Scientist: The target is succinate dehydrogenase assembly factor 2 from Succinimonas.

Target sequence: MITAGRLDSLRWQSRRGMKEIDLMLEPFVNRHIPELPDETVALYEKLLMCSDLELVRYLLRNVVPGDPELREIVELVISCHRKDFPDSAQGLE

Starting nanobody sequence: QVQLQESGGGLVQAGGSLRLSCAASGNNLAFENVGWYRQAPGKEREFVAAIMKDGDTMYADSVKGRFTISRDNAKNTVYLQMNSLKPEDTAVYYCASGNLRYWGQGTQVTVSS

This is the structural model for those sequences.
Amino acid sequence: MITAGRLDSLRWQSRRGMKEIDLMLEPFVNRHIPELPDETVALYEKLLMCSDLELVRYLLRNVVPGDPELREIVELVISCHRKDFPDSAQGLE
Amino acid sequence: QVQLQESGGGLVQAGGSLRLSCAASGNNLAFENVGWYRQAPGKEREFVAAIMKDGDTMYADSVKGRFTISRDNAKNTVYLQMNSLKPEDTAVYYCASGNLRYWGQGTQVTVSS
């Protein structure tokens, strides 16, 4: 189970200042990370070390990462986003 | 190349105060989220506080109300004001930027009872 300090660390790292990326990462870190196993949390930490350009490529432009660990966590972030916002054409605010 | 340097550590009695500085060169902290971490001997490095590029701040529960993070963009420096210090705050304090890619060498804070 993730500690509050580790979660806070991930929350501030998830805010990139890019609207489309933040709309994917902030809900993921707030809704899903607290319930995920430590090994998956470590994968998310690895993803957050990527550059903003790499995040755009992986999360928004469907570029598949060469690194299997990045591939796993990218797929999970995208999957969770689809579950959280199934009516993405409408915007749910 | 990015360099971060912490300063302001030292020995202080419980209840006392210290202000840590993180000065940067090779990057502009005004466009970075900057974090402070600490590591006590034999323990893992833990999050203390962060300041976002938009000015928002975050704190670990153990330091809320006692520590204040701030930034001076003209000096390219981030500060951690530490008040009401406890022996449990004893650690090496590190600043980090670039999505935890860049770290300073650390500054020792020792709080005696």
């Amino acid at each position: 189970m993730i500690t509050a300090g580790r979660l806070d660390s991930l929350r501030w790292q998830s805010r990139r200042g890019m609207k489309e990326i933040d709309l994917m990462l902030e809900p993921f870190v707030n809704r899903h990370i607290p319930e995920l196993p430590d090994e998956t949390v470590a994968l998310y930490e690895k993803l957050l070390m990527c550059s903003d350009l790499e995040l755009v490529r992986y999360l928004l432009r469907n570029v598949v990462p060469g690194d299997p660990e990045l591939r796993e966590i990218v797929e999970l972030v995208i999957s969770c986003h689809r579950k959280d916002f199934p009516d993405s054409a409408q915007g749910l605010e | 190349q990015v360099q971060l340097q912490e300063s302001g550590g030292g020995l202080v009695q419980a209840g006392g105060s210290l202000r840590l500085s993180c000065a940067a060169s090779g990057n502009n902290l005004a466009f970075e989220n900057v974090g402070w971490y600490r590591q006590a001997p034999g323990k893992e490095r833990e999050f203390v506080a962060a300041i976002m590029k938009d000015g928002d701040t975050m704190y670990a529960d153990s330091v809320k109300g006692r520590f204040t993070i701030s930034r001076d963009n003209a000096k390219n420096t981030v500060y951690l004001q530490m008040n009401s210090l406890k022996p449990e705050d004893t650690a090496v304090y590190y600043c980090a930027s670039g999505n935890l890619r860049y770290w300073g060498q650390g500054t020792q804070v020792t709080v005696s009872s």

Colleague: All structures and effects of sequence changes here are inferred by computation, not measured.

Scientist: Numbering sequentially along each chain, the first trial is Asn33Leu in the binder's CDR1 loop. Does it leave binding intact?

Colleague: No, it greatly impairs predicted binding. Asn33 rests against the target's Trp12 and hydrogen-bonds to the backbone of target Arg15. Leucine is similar in size but has no polar amide, which may matter here. The variant has no reliable bound pose, so the starting design remains the baseline.

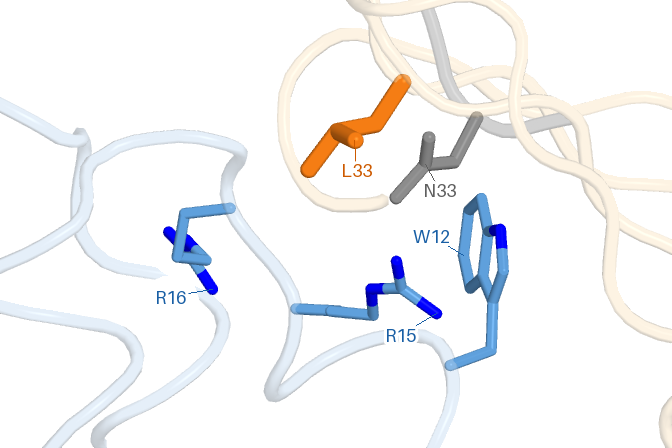
Asn33Leu near target Trp12, Arg15 and Arg16, with the old side chain gray, the new one orange and target residues blue. Dashes in these pictures mark polar contacts in a single prediction; the text goes by what most predictions agree on, which may be fewer bonds.

Scientist: Does Asp56Gly, in CDR2, make the binder less effective?

Colleague: No, it is predicted to be about equally effective. Asp56 forms a salt bridge with target Arg15, while glycine makes no lasting contact. The binder's Asp54 also pairs with that arginine in the starting design, which may make one bridge dispensable. With no gain, Asp56 stays.

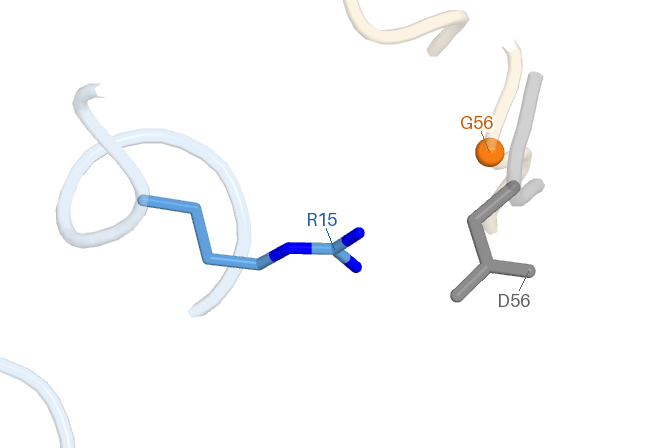
Asp56Gly beside target Arg15.

Scientist: Is Ala50Val, also in CDR2, neutral for binding?

Colleague: No, it is predicted to be beneficial. Both residues lie against target Trp12, and valine's two extra methyl groups probably fit the ring more snugly. Elsewhere, binder Lys53 gains a salt bridge with target Asp52, and binder Asn99 settles against target Met49, while Asn33 loses its hydrogen bond to the Arg15 backbone. The benefit may therefore reflect a wider adjustment. The Val50 design becomes the baseline.

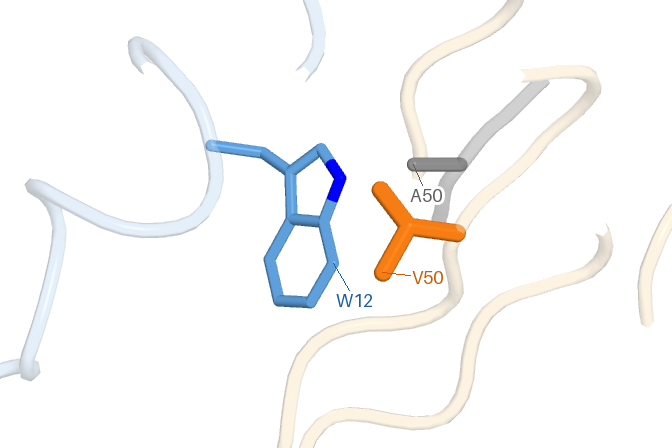
Ala50Val beside target Trp12.

Scientist: Does binding survive Val50Tyr at that same position?

Colleague: No, predicted binding falls sharply, and no convincing complex emerges. Valine already reaches target Trp12, so a tyrosine ring probably needs more room than is available. We keep valine.

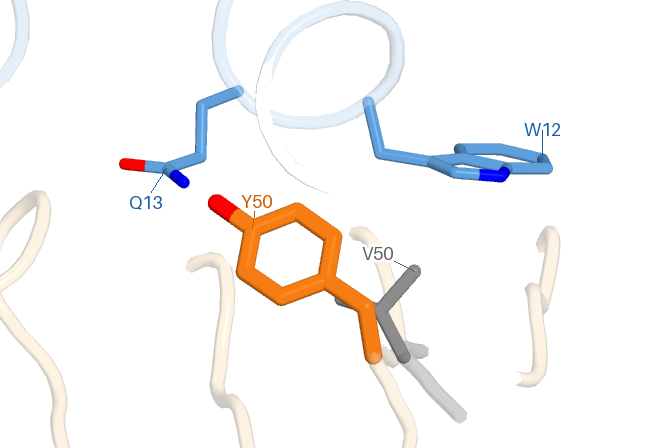
Val50Tyr with target Trp12 and Gln13.

Scientist: Does Leu100Asn, in CDR3, weaken the binder?

Colleague: Yes, it is expected to be far weaker. Leu100 nestles against Trp12 and Gln13 on a target helix. Asparagine puts a polar amide in place of that hydrophobic surface, and burying an amide is costly without hydrogen-bond partners. That could be why its placement becomes uncertain. Leucine stays.

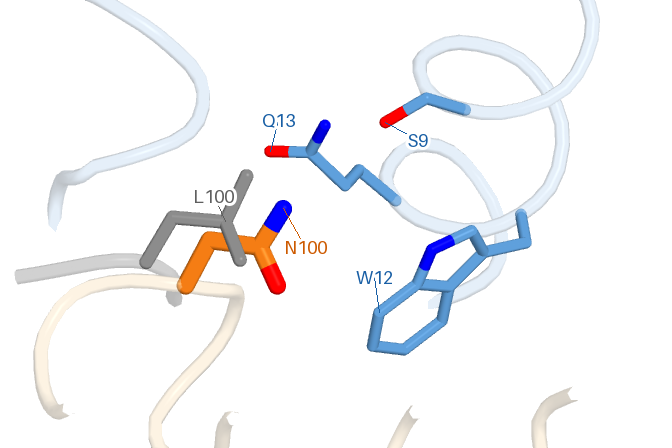
Leu100Asn with target Ser9, Trp12 and Gln13.

Scientist: Is Asp56Asn a neutral replacement?

Colleague: No, it is highly detrimental in the prediction, with no dependable pose. Asparagine keeps aspartate's shape but lacks the charge for a salt bridge with target Arg15. Yet glycine also lacks it and is tolerated, so the lost bridge alone is no explanation. The glycine trial has Ala50 and this one Val50, so context may matter. Asp56 remains.

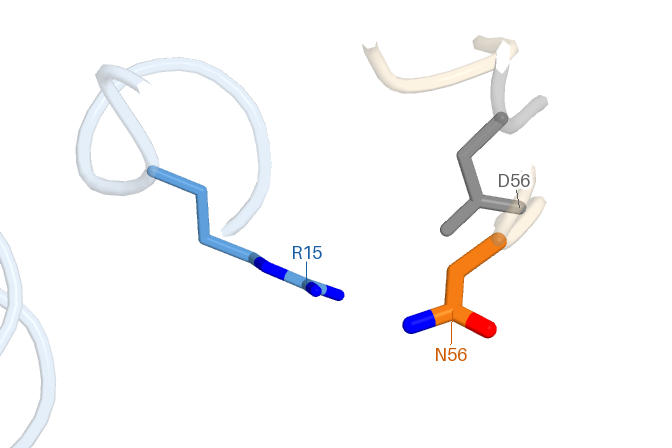
Asp56Asn beside target Arg15.

Scientist: Does Asn99Gly, in CDR3, preserve binding?

Colleague: No, modelled binding is much poorer. In the baseline, Asn99 touches target Met49 and hydrogen-bonds to target Arg16 and the backbone of target Cys50. Glycine has no side chain to offer and may also loosen the loop. The variant finds no clear position on the target, and we retain asparagine.

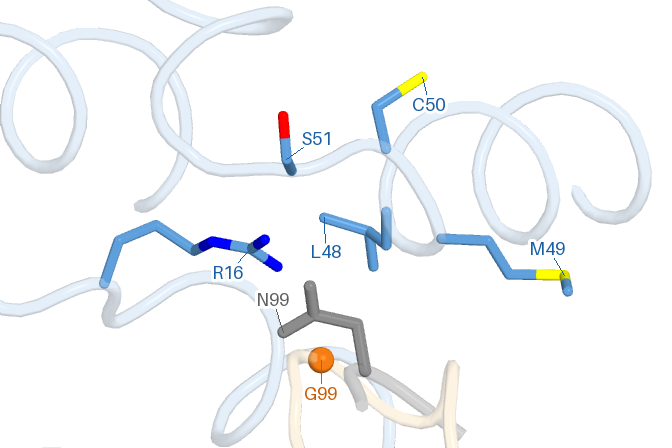
Asn99Gly among target Arg16, Leu48, Met49, Cys50 and Ser51.

Scientist: Is the binder less effective with Leu100His?

Colleague: Yes, much less, according to the prediction. Histidine is flat and fairly polar, so it probably cannot reproduce leucine's fit against target Trp12 and Gln13. There is no trustworthy pose to show new contacts, and the baseline is unchanged.

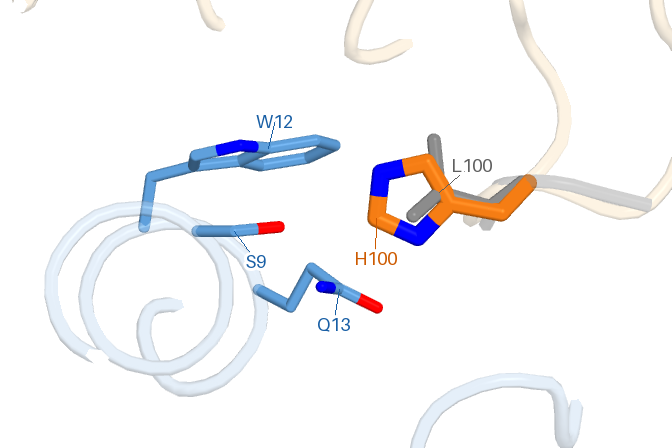
Leu100His laid onto the baseline's pose, with target Ser9, Trp12 and Gln13.

Scientist: Is binding indifferent to Asn33Met?

Colleague: No, the predicted harm is large, and the binding arrangement is unresolved. In this baseline Asn33 simply leans on target Trp12, so losing the Arg15 hydrogen bond cannot be the cause. Methionine and leucine are both nonpolar, which suggests that asparagine's polarity or compact shape matters in itself. Asn33 stays.

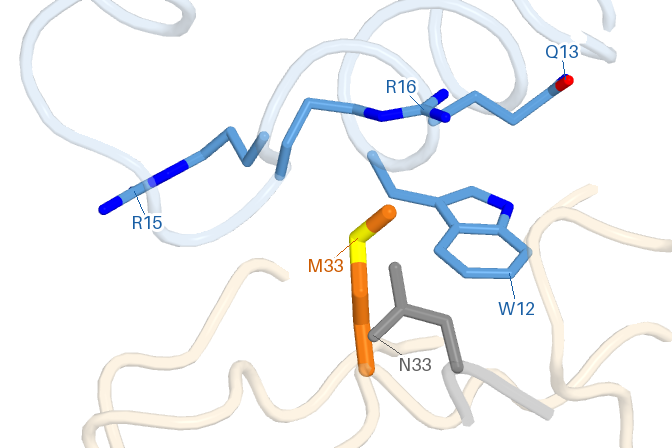
Asn33Met with target Trp12, Gln13, Arg15 and Arg16.

Scientist: Does Phe31Leu, in CDR1, leave binding intact?

Colleague: No, it impairs predicted binding, though less severely than the other losses so far. Neither residue consistently touches the target, but the salt bridge between binder Asp54 and target Arg15 disappears. Phenylalanine may help support the binding loops, although the contacts don't establish that. We keep it.

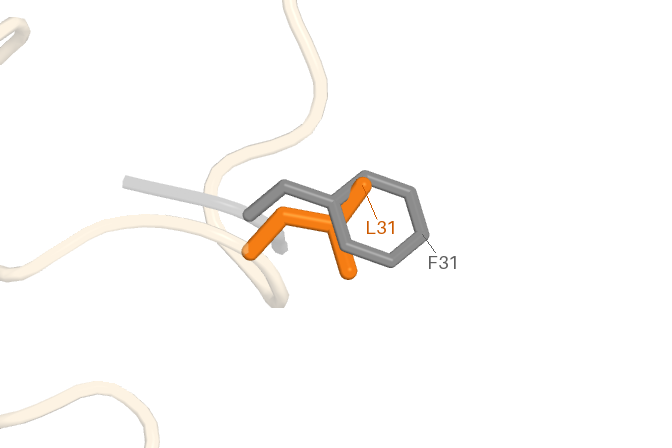
Phe31Leu, with no target residue close enough to be drawn.

Scientist: Does Met58Phe, in CDR2, reduce the binder's effectiveness?

Colleague: Yes, the predicted reduction is large. Met58 lies against target Trp12, where its flexible chain can presumably mould itself to the ring. Phenylalanine is hydrophobic too, but broader and stiffer, and it yields no credible pose. Methionine is retained.

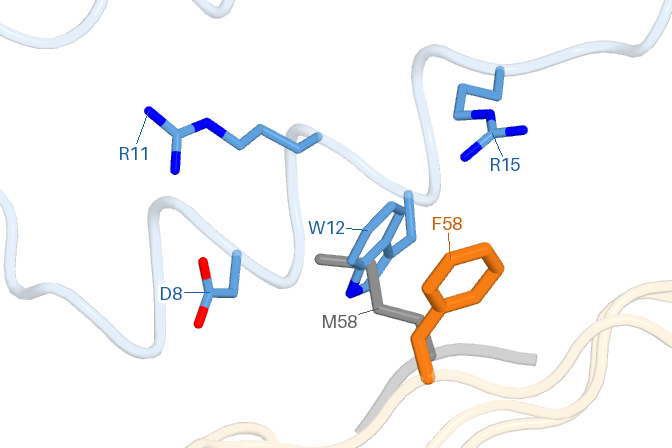
Met58Phe with target Asp8, Arg11, Trp12 and Arg15.

Scientist: Is Leu100Phe neutral as far as binding goes?

Colleague: No, it is computed to be very detrimental, leaving the docking uncertain. Phenylalanine preserves hydrophobic character, so polarity cannot explain every loss here. The space beside target Trp12 and Gln13 seems to need leucine's branched shape as well. Leu100 stays.

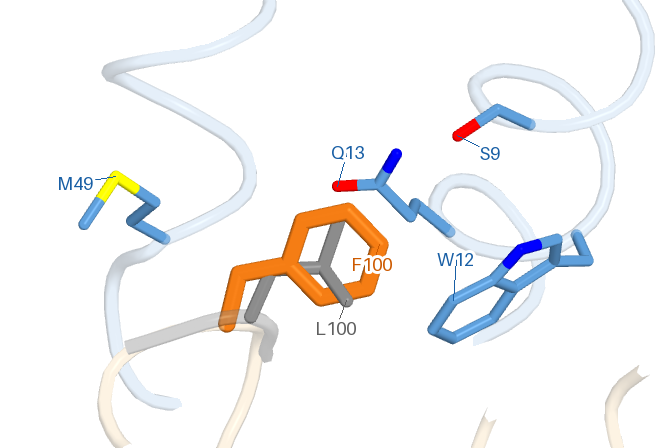
Leu100Phe laid onto the baseline's pose, with target Ser9, Trp12, Gln13 and Met49.

Scientist: Does binding hold up with Val50Trp?

Colleague: No, it is predicted to suffer badly. Valine's contact with target Trp12 gives way to no well-defined complex. Along with tyrosine, this suggests a tight space that accepts alanine, suits valine better and excludes large rings. Valine remains.

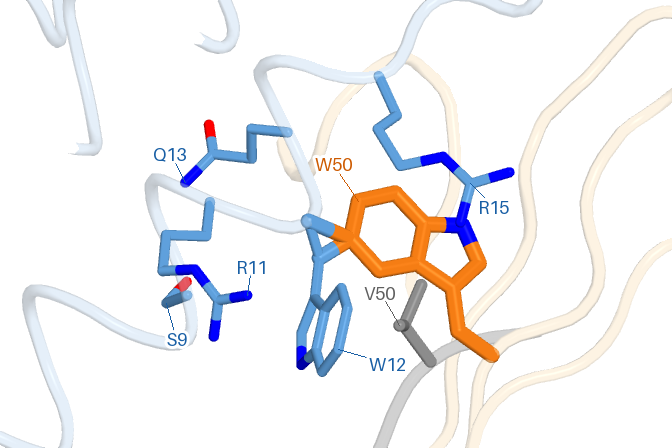
Val50Trp with target Ser9, Arg11, Trp12, Gln13 and Arg15.

Scientist: Does Met58Asn make the binder less effective?

Colleague: Yes, far less in the prediction, and its pose is unreliable. Asparagine is shorter and more polar than methionine, so it probably covers target Trp12 poorly. Since phenylalanine also fares badly, the position seems to want reach, flexibility and hydrophobicity together. We keep Met58.

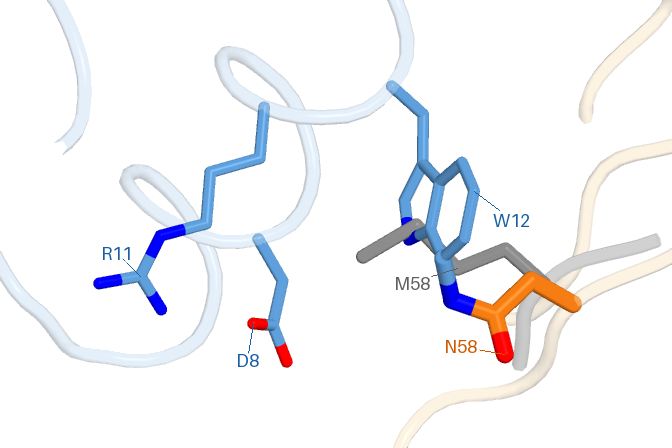
Met58Asn with target Asp8, Arg11 and Trp12.

Scientist: Is Asp54Trp, in CDR2, a neutral change?

Colleague: No, it improves predicted binding. Aspartate forms a salt bridge with target Arg15, whereas tryptophan spreads across Arg15, Arg16 and Gly17 in that target loop. A broad aromatic ring can lie along arginine side chains and approach the backbone closely at a glycine. That wider contact plausibly outweighs the lost bridge, especially as binder Asp56 still pairs with Arg15. Trp54 joins Val50 in the baseline.

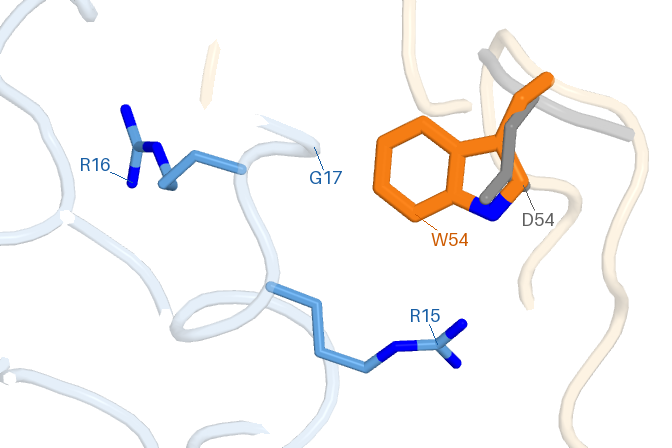
Asp54Trp with target Arg15, Arg16 and Gly17.

Scientist: Does Asn33Tyr leave binding intact?

Colleague: No, expected binding drops steeply, with no secure placement on the target. Tyrosine can hydrogen-bond, but it is much bulkier than the asparagine beside target Trp12. Taken with leucine and methionine, this points to a need for something both compact and polar. Asn33 is kept.

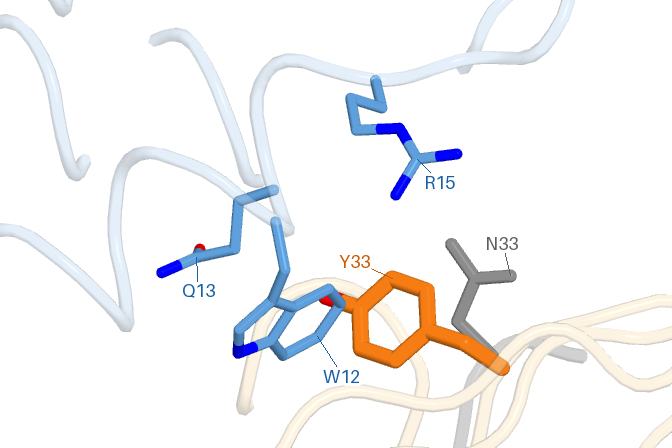
Asn33Tyr laid onto the baseline's pose, with target Trp12, Gln13 and Arg15.

Scientist: Does Arg101Gln, in CDR3, weaken the binder?

Colleague: Yes, it is predicted to be much weaker. Arg101 rests on target Met49 and hydrogen-bonds to its backbone. Glutamine can also donate hydrogen bonds, but it is shorter and uncharged, so it may not reach or hold that backbone. Its bound geometry is uncertain, and arginine stays.

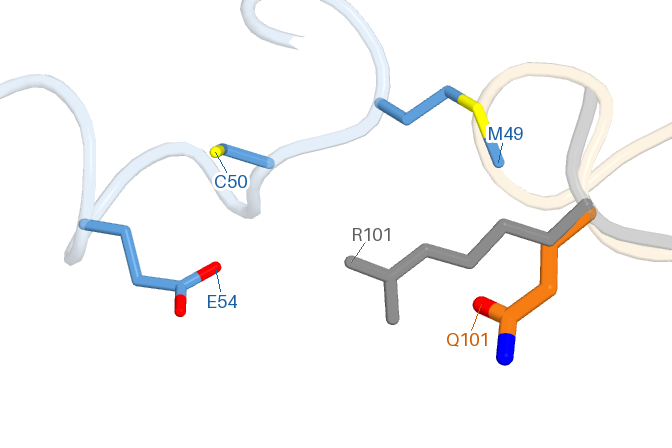
Arg101Gln laid onto the baseline's pose, with target Met49, Cys50 and Glu54.

Scientist: Is Asn99Glu neutral for binding?

Colleague: No, the prediction is far worse and gives no persuasive pose. Asn99 touches target Met49 and hydrogen-bonds to the backbone of target Cys50. Glutamate is longer, cannot donate a side-chain hydrogen bond and brings negative charge near target Asp52. Like the glycine trial, this suggests that the short amide matters. Asparagine remains.

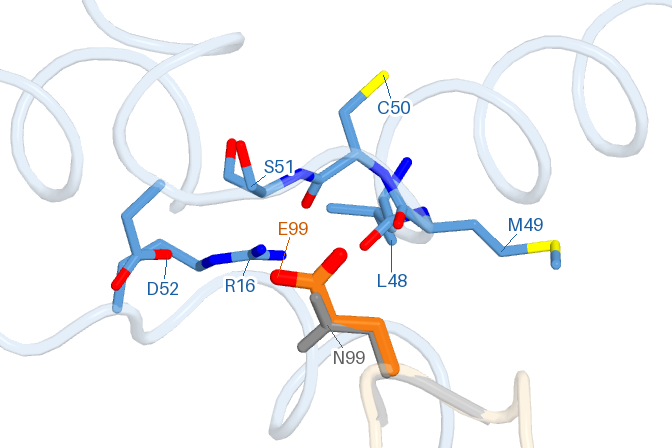
Asn99Glu laid onto the baseline's pose, with target Arg16, Leu48, Met49, Cys50, Ser51 and Asp52.

Scientist: Does Leu100Tyr preserve binding?

Colleague: No, it severely impairs predicted binding, and no firm pose replaces leucine's contact with target Trp12 and Gln13. Tyrosine adds both a ring and a polar group, features that appear unwelcome here given asparagine, histidine and phenylalanine. Leucine stays.

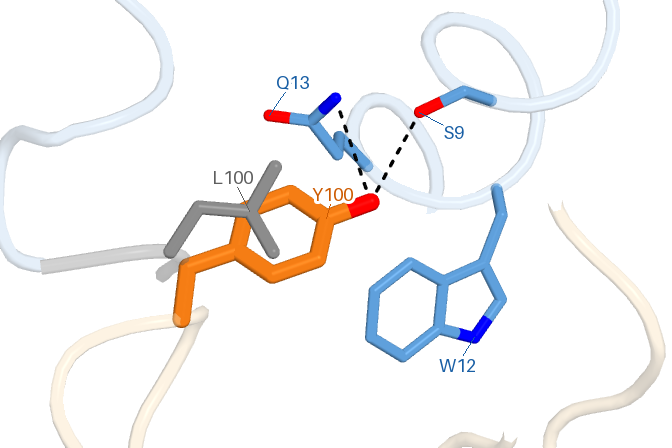
Leu100Tyr with target Ser9, Trp12 and Gln13.

Scientist: Which design is best overall?

Colleague: The one carrying Ala50Val and Asp54Trp. It is predicted to bind far better than the start, although its modelled interface is only moderately certain.

Final sequence: QVQLQESGGGLVQAGGSLRLSCAASGNNLAFENVGWYRQAPGKEREFVAVIMKWGDTMYADSVKGRFTISRDNAKNTVYLQMNSLKPEDTAVYYCASGNLRYWGQGTQVTVSS

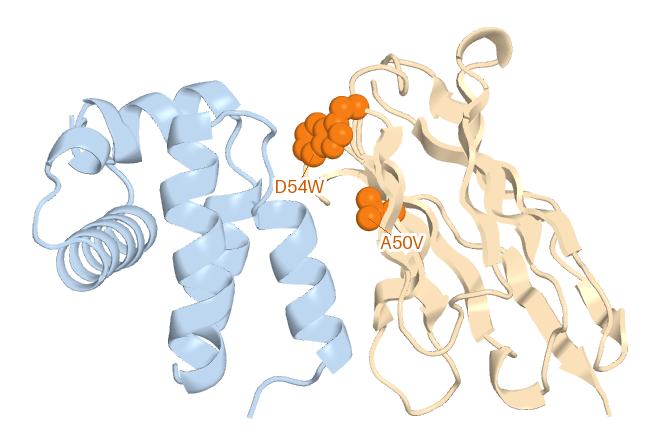
The whole final complex, with the target pale blue, the binder pale orange and the side chains that differ from the start as orange spheres.

Scientist: What does this target want from a binder?

Colleague: The predictions favor a close fit around target Trp12. On the binder, that means compact, polar Asn33, small hydrophobic Val50, flexible Met58 and branched Leu100. Binder Met52 and the framework residues Tyr37 and Phe47 also contact that tryptophan, though no trial tests them.

At the target loop from Arg15 to Gly17, they favor a broad aromatic side chain at binder position 54. Binder Asp56 supplies a salt bridge alongside it, with mixed evidence for its importance, and Lys53 pairs with target Asp52. Near target Met49 and Cys50, the preference is for hydrogen-bond donors of suitable length: short Asn99 and long Arg101.

The predictions argue against aromatic rings at binder positions 33, 50, 58 and 100, nonpolar replacements at 33, polar ones at 58 or 100, and giving up the donors at 99 and 101. They also favor keeping binder Phe31, even though it makes no lasting contact with the target.